Single replacements in a nanobody against an Enterococcus isochorismatase-like domain-containing protein

Target, the isochorismatase-like protein: MLVIVDMQNRILDENDENYVPTATKLIPPIKERLNHARQTGELVIYTRDIPVEYQTEEEHPKLQIISELVPLATEMILKKHYFALSPQQLLEIQALPEVEGQKTIELVGAELNLCVLANTLALQSVFPEADLFIKTKHVTGNALSQETLALLREFHVQVE

Starting nanobody (VHH): EVQLVESGGGLVKPGGSLRLSCAASGFTVSKYPMAWFRQAPGKEREFVSAIRTTGSTQYADSVKGRFTISRDNAKNSLYLQMNSLRAEDTAVYYCAANLTLFDTIVPELFNVWGQGTLVTVSS

Computed backbone of the complex, before any changes:
Amino acid sequence: MLVIVDMQNRILDENDENYVPTATKLIPPIKERLNHARQTGELVIYTRDIPVEYQTEEEHPKLQIISELVPLATEMILKKHYFALSPQQLLEIQALPEVEGQKTIELVGAELNLCVLANTLALQSVFPEADLFIKTKHVTGNALSQETLALLREFHVQVE
Amino acid sequence: EVQLVESGGGLVKPGGSLRLSCAASGFTVSKYPMAWFRQAPGKEREFVSAIRTTGSTQYADSVKGRFTISRDNAKNSLYLQMNSLRAEDTAVYYCAANLTLFDTIVPELFNVWGQGTLVTVSS
Repeated sequence: MLVIVDMQNRILDENDENYVPTATKLIPPIKERLNHARQTGELVIYTRDIPVEYQTEEEHPKLQIISELVPLATEMILKKHYFALSPQQLLEIQALPEVEGQKTIELVGAELNLCVLANTLALQSVFPEADLFIKTKHVTGNALSQETLALLREFHVQVE
Repeated sequence: EVQLVESGGGLVKPGGSLRLSCAASGFTVSKYPMAWFRQAPGKEREFVSAIRTTGSTQYADSVKGRFTISRDNAKNSLYLQMNSLRAEDTAVYYCAANLTLFDTIVPELFNVWGQGTLVTVSS
């Protein structure tokens, strides 16, 4: 299972308060990873962060997934309003037939110290027998990157 | 209570047009993926068209260019405009919604269904 965290237009806009200067460098390696997931029939889940002030504008262009990673019509998208996916969202992922017997969960995206960290541990709690993977070339953030990677290793996440 | 009610079915000649309506209650149409399915006698239910929350649309190959899905948020309703109708379009047409937390049109995730409206295309 590949989880693409918050790869939305606003993180690429230098005038946005959610700008992540290093996020552009993630696009080629994430796209390669996504193409591999599609070729092998791997389940792909996207998260979109929807701030509370956008509850009537959830489809605002700044909140859409970036055009380089356009979701397929059959791929799964979860709108979230907090750092982590809700318990209900996590249970719906667990209930998917496609996750039966799944042994690996890989997360990519931003921000590493926030939504990536939070959802890595949230998914670990729901899939305690799965191996969790983060590749440093697939994640970035504005702060605490090395500390976050060290914490993930302490939680037995495979950081490469 | 969550409900979908279809209307607009009927008898129409080949080459004719028909507009199906689906009134939703208990939820907001624009917040969830919506779809039309159909079932011909003795056949399995098949996908016809869907609209995602973004407004992005998908069509089965058999109906592309002839059918148009749309929604009216003010009336909380889904529509299917069917043009250039053929005998093979004869079926019971169902409105469906995906009220899971996933924004996807995977047919297995549509969990709210109307009772259907019959469309007959015949001379």

Residues were numbered sequentially along each chain, not by an antibody scheme. Nothing here was measured in an experiment; all structures and effects on binding were computed.

The site centred on the target's Pro71–Glu75 loop and the strand that follows it, Met76–Lys79. Beside these lay a helical face carrying Gln88, Gln89, Glu92 and Ile93, and the loop residues Glu59 and Gln64. From the nanobody's CDR3, Leu101 rested on the helical face, Phe102 sat between helix and strand, and Asp103 made a backbone hydrogen bond with target Ile77. Thr104, Ile105, Val106 and Leu109 lined the stretch from target Ala73 to Met76. From CDR2, Arg52 hydrogen-bonded to the backbone of target Leu72, and Thr53 to target Glu59 and Lys79. Each mutant was made from, and compared with, the best design so far, called the parent.

After L109V, the predicted affinity for the target was much lower. In the parent, Leu109 of CDR3 lay against target Met76. The mutant could not be placed reliably on the target, so its contacts were unknown. Valine is also hydrophobic but is a carbon shorter, and it may have failed to reach the methionine or to support the CDR3 loop.

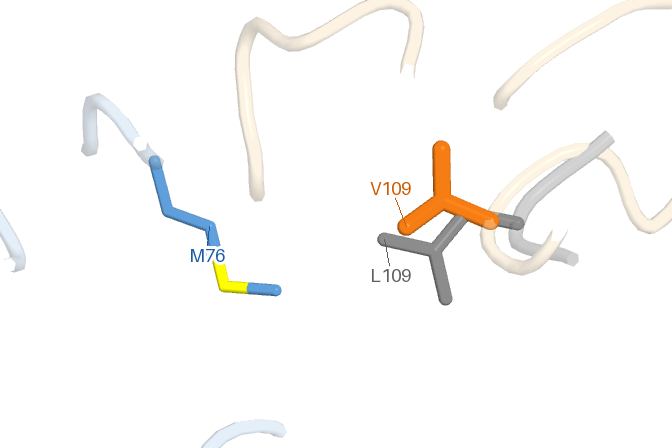
L109V beside target Met76, with the old side chain in gray, the new one in orange and the target residue in blue. Dashes in these pictures mark polar contacts in a single prediction; the text goes by what most predictions agree on, which may be fewer bonds.

Against the target, the L101Y mutant was predicted to perform worse than the parent. Leu101 had rested on target Gln88, Gln89 and Glu92, with a hydrogen bond from its backbone to Glu92. These polar residues have methylene stems on which a leucine can lie. The mutant's binding geometry was uncertain, but a large, rigid ring plausibly suited that surface less well.

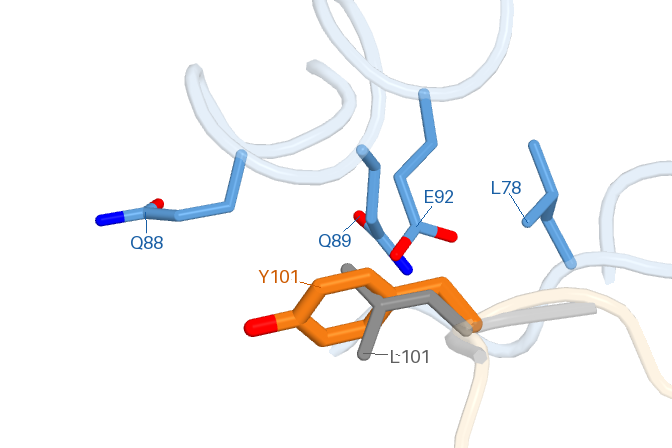
L101Y with target Leu78, Gln88, Gln89 and Glu92.

The expected effect of R52G was weaker binding. Arg52 of CDR2 had donated a hydrogen bond to the backbone of target Leu72, and glycine has no side chain with which to do so. No dependable model of the complex emerged, so the loss of that bond, perhaps with a looser CDR2, remained an inferred cause.

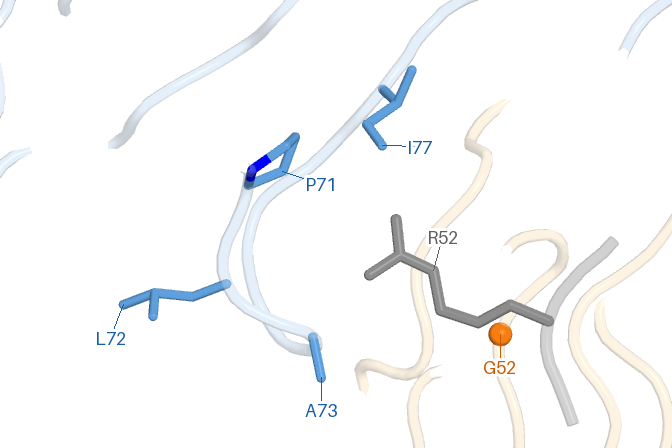
R52G with target Pro71, Leu72, Ala73 and Ile77.

T104S was flagged in the predictions for a possible loss of affinity. Thr104 of CDR3 had hydrogen-bonded to the backbone of target Ala73 and Glu75 while touching Met76. Serine keeps the hydroxyl but lacks the methyl group, which may have supplied packing and held the hydroxyl in position. The mutant's own contacts were unresolved.

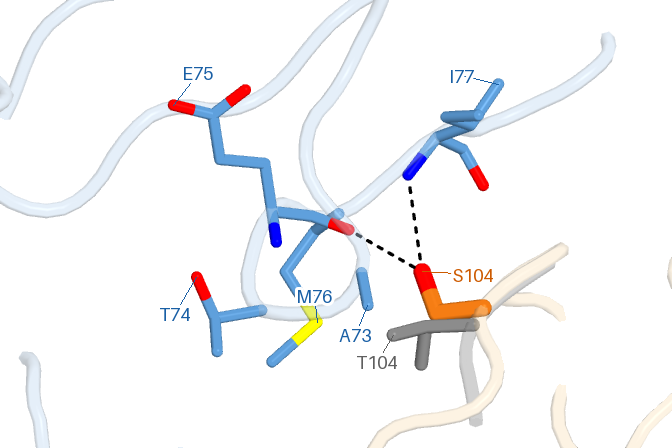
T104S with the target segment from Ala73 to Ile77.

For the T54L mutant, the computed verdict was a badly impaired binder. Thr54 of CDR2 had only grazed target Glu59 and Gln64, so there was little direct contact to lose, and the mutant had no trustworthy placement. One reading was that leucine crowded these polar groups without offering them a hydrogen bond.

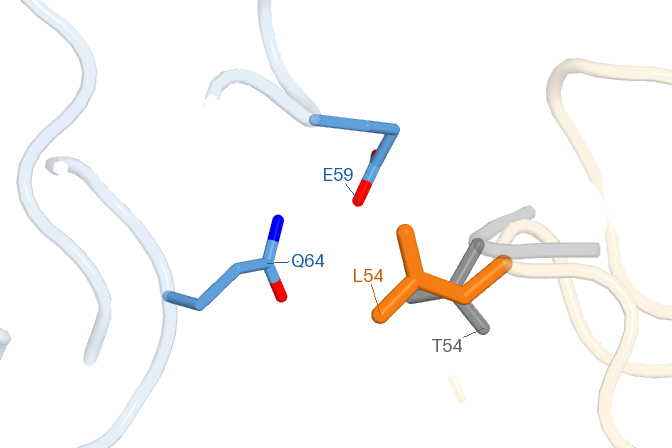
T54L near target Glu59 and Gln64.

After I105L, the predicted affinity was higher, and this mutant became the parent. Ile105 of CDR3 had leaned on target Ala73; leucine kept that contact and added a backbone-to-backbone hydrogen bond with the same residue. Moving the side-chain branch away from the main chain probably let the two backbones approach more closely. Elsewhere, binder Thr53 lost its hydrogen bond to target Lys79, and binder Asp103 no longer sat near the like charge of target Glu59, so the effect may not have been purely local.

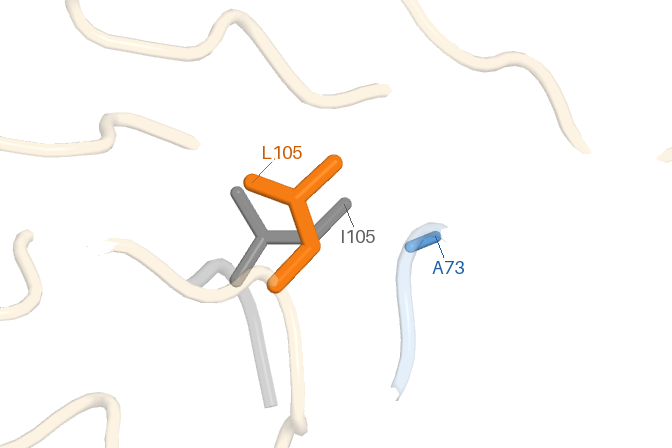
I105L beside target Ala73.

The L105R mutant was predicted to perform far worse against the target than its parent. Leu105 had provided both nonpolar contact and a backbone bond at target Ala73, whereas the arginine mutant yielded no credible complex. An alanine methyl offers nothing to a charged group, and the cost of drawing arginine out of water there may have unsettled the loop.

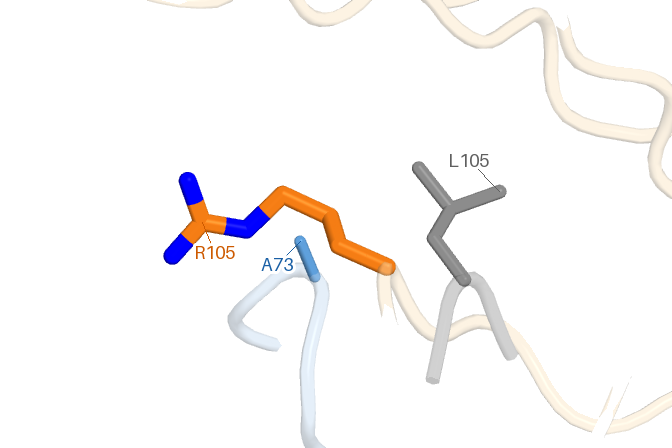
L105R laid onto the parent's pose, beside target Ala73.

The likely effect of R52F, as modelled, was much weaker binding. In this parent, Arg52 hydrogen-bonded to the backbone of both target Leu72 and Ala73. Phenylalanine has bulk but no donor for those carbonyls. Its position could not be established, but together with the glycine result it suggested that the target loop needed a long hydrogen-bond donor, and that filling the space was not enough.

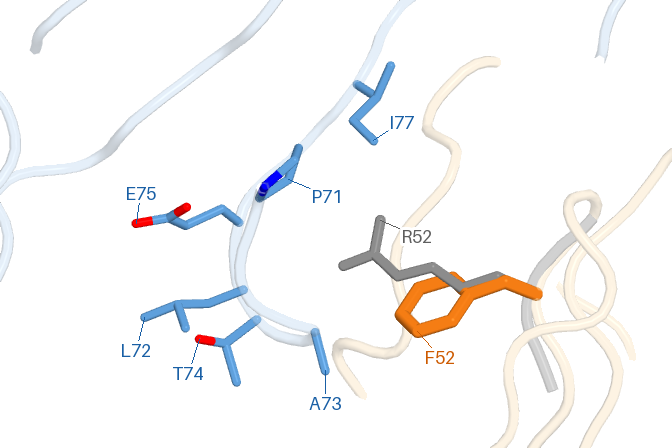
R52F with the target's Pro71–Glu75 loop and Ile77.

L101W drew a flag for a possible drop in predicted affinity. Tryptophan lay against target Gln88, Gln89 and Glu92, just as leucine had, so the contacts did not explain the difference. As with tyrosine, an aromatic ring may have matched the helical surface less closely than a smaller aliphatic group.

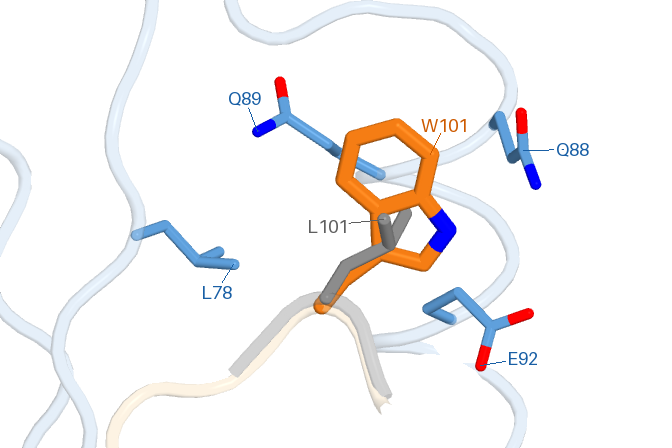
L101W with target Leu78, Gln88, Gln89 and Glu92.

The F102Y mutant was entered as a severely impaired binder by prediction. Phe102 of CDR3 had occupied a largely hydrophobic pocket formed by target Met76, Leu78, Glu92, Ile93 and Leu96. Tyrosine adds only a hydroxyl, but in a snug, greasy pocket that group could clash or be buried without a partner. The mutant complex was too uncertain to tell which.

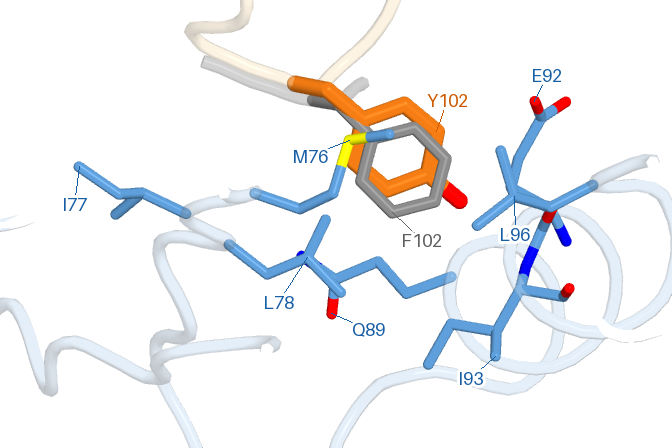
F102Y laid onto the parent's pose, among target Met76, Leu78, Glu92, Ile93 and Leu96.

After L101K, the computed affinity was far lower. Leu101 had covered target Gln88, Gln89 and Glu92, and although the glutamate might seem a natural partner for lysine, no well-defined binding mode was found. Nonpolar cover of this helix appeared to be worth more than a nearby opposite charge.

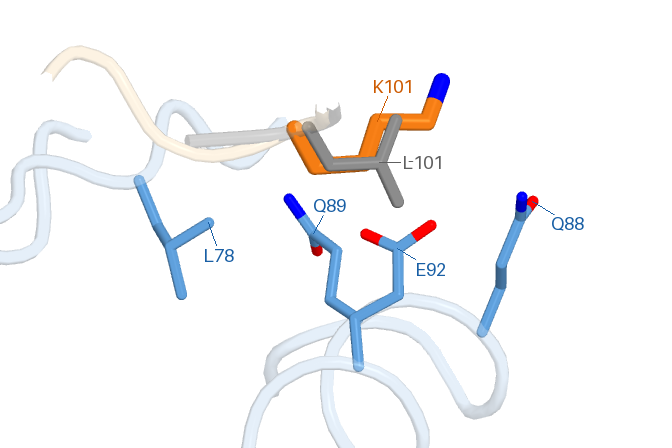
L101K with target Leu78, Gln88, Gln89 and Glu92.

Against the target, the V106R mutant was predicted to outperform the parent, and it was carried forward with I105L. Val106 of CDR3 had contacted only target Thr74. Arginine kept that contact, hydrogen-bonded to the Thr74 backbone, lay along Met76 and formed a salt bridge with Glu98. Binder Thr104 also gained a hydrogen bond to the backbone of target Thr74. Arginine probably suited the position because both of its parts were used, the aliphatic stem for packing and the charged tip for an acid beyond valine's reach.

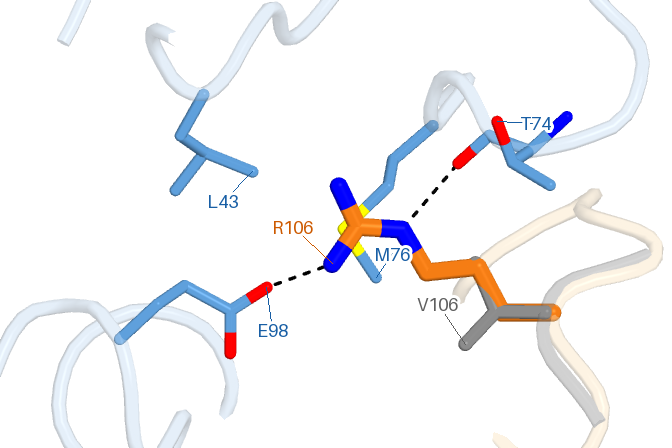
V106R with target Leu43, Thr74, Met76 and Glu98.

The expected consequence of F102N was far weaker binding. Asparagine is small and polar, and it presumably could not replace the ring's contacts with target Met76, Leu78, Glu92, Ile93 and Leu96, although no reliable structure showed this. Taken with tyrosine, it pointed to a pocket that disfavored polar groups on large and small side chains alike.

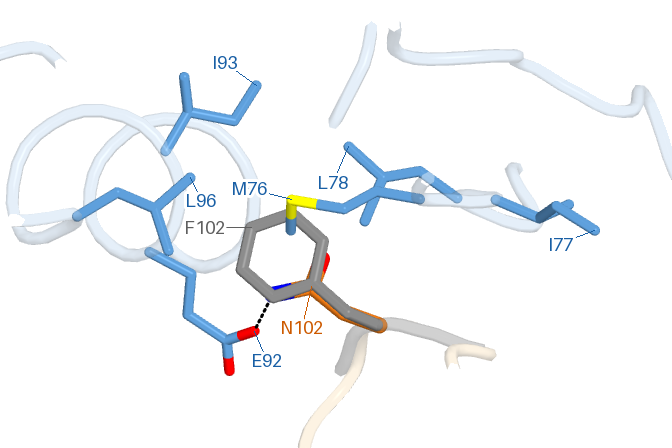
F102N among target Met76, Ile77, Leu78, Glu92, Ile93 and Leu96.

L105M was flagged as possibly neutral for predicted affinity, and the parent kept its leucine. Methionine preserved both the side-chain contact and the backbone hydrogen bond with target Ala73. Binder Arg52 gained a bond to the backbone of target Glu75, without evident net benefit. Leucine and methionine are both nonpolar and, unlike isoleucine, unbranched at the beta carbon, which may be why they served about equally.

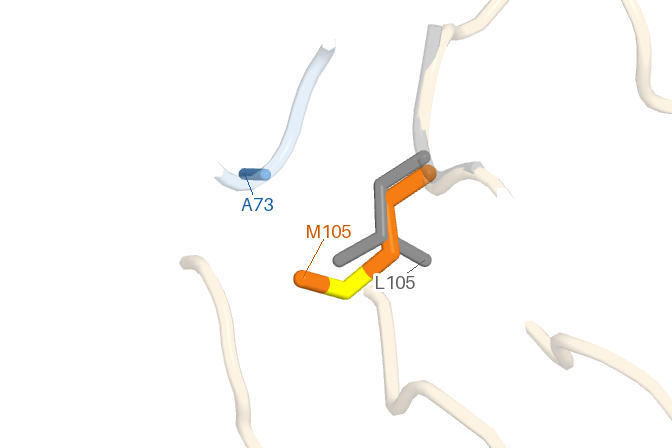
L105M beside target Ala73.

For T54N, the computed verdict was an improved binder, and the replacement joined I105L and V106R in the parent. Where threonine had hardly reached target Glu59 and Gln64, asparagine settled against Gln64 and hydrogen-bonded to it. Its amide extends farther than a threonine hydroxyl and can both donate and accept, a plausible match for glutamine. The gain came even though binder Leu109 lost its contact with target Met76.

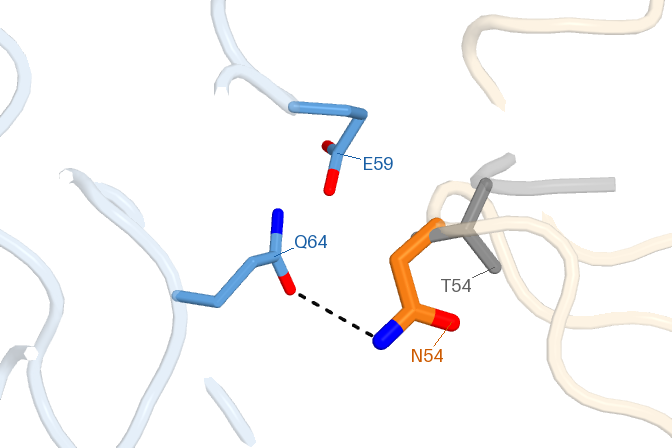
T54N near target Glu59 and Gln64.

After N54Y, the modelled affinity was lower. Tyrosine still touched target Gln64, but the hydrogen bond made by asparagine was gone. Read alongside threonine and leucine, this suggested that the position rewarded a compact polar group at the right distance more than added surface.

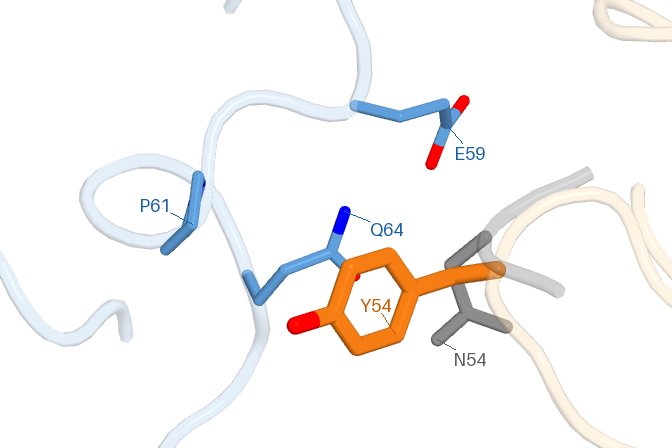
N54Y with target Glu59, Pro61 and Gln64.

The L101K mutant, made this time on the parent carrying Asn54 and Arg106, was again predicted to perform far worse. Here the complex could be interpreted: lysine contacted target Gln88, Gln89 and Glu92 as leucine had, and its backbone hydrogen-bonded to Glu92, but no salt bridge appeared. The contacts alone did not account for so large a loss. A partly buried, unpaired charge was one possible cause.

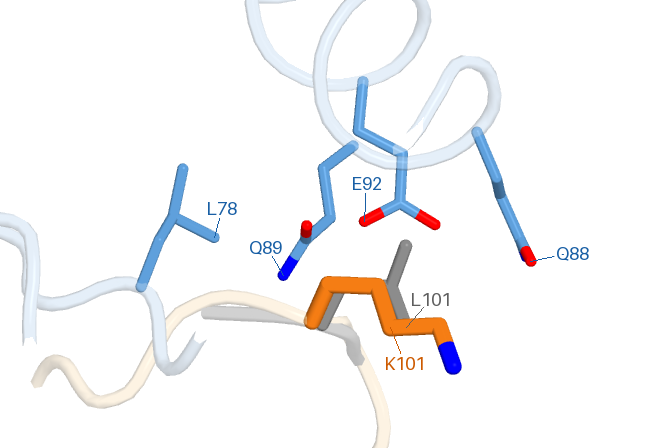
L101K in the later parent, with target Leu78, Gln88, Gln89 and Glu92.

The expected effect of L101Y on this same parent was weaker binding, as it had been on the starting sequence. Tyrosine met the same target residues as leucine, Gln88, Gln89 and Glu92, and added no hydrogen bond. With the partners unchanged, poorer shape fit remained an inference, though one consistent with tryptophan.

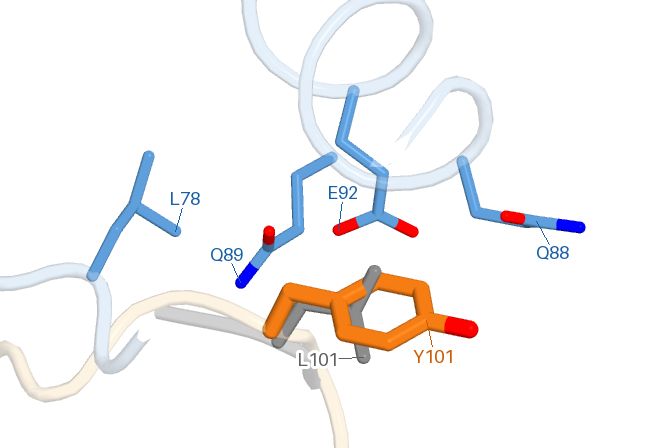
L101Y in the later parent, with target Leu78, Gln88, Gln89 and Glu92.

The best design overall carried T54N, I105L and V106R. It was predicted to bind far better than the starting nanobody, and its interface was modelled with confidence.

Final nanobody: EVQLVESGGGLVKPGGSLRLSCAASGFTVSKYPMAWFRQAPGKEREFVSAIRTNGSTQYADSVKGRFTISRDNAKNSLYLQMNSLRAEDTAVYYCAANLTLFDTLRPELFNVWGQGTLVTVSS

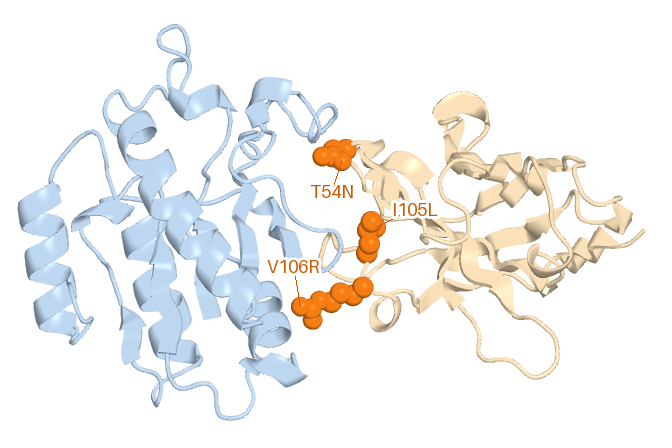
The whole final complex, with the target in pale blue, the binder in pale orange and the side chains changed by T54N, I105L and V106R as orange spheres.

Taken together, the predictions favored a hydrophobic CDR3 core flanked by hydrogen bonds, many of them to the target's backbone. The core was binder Phe102 in the pocket between strand and helix, with Leu101 on the helical face. Along the target's loop and strand, the favored arrangement kept the Asp103 backbone paired with target Ile77, although this aspartate was again near target Glu59 in the final model. It also had threonine at 104, leucine or methionine at 105 against target Ala73, and arginine at 106 reaching target Glu98. In CDR2, the models favored arginine at 52 for the backbone of target Leu72, Ala73 and Glu75, and asparagine at 54 for target Gln64, with Thr53 bonded to target Glu59 between them.

The predictions argued against polar groups at binder position 102, aromatic rings or lysine at 101, loss of the donor at 52, bulky hydrophobic or aromatic residues at 54, and trimming Thr104 to serine. They also disfavored valine at 109, even though Leu109 no longer contacted target Met76 in the final model. Added positive charge was favored at 106, where it paired with a target acid, and strongly disfavored at 101 and 105.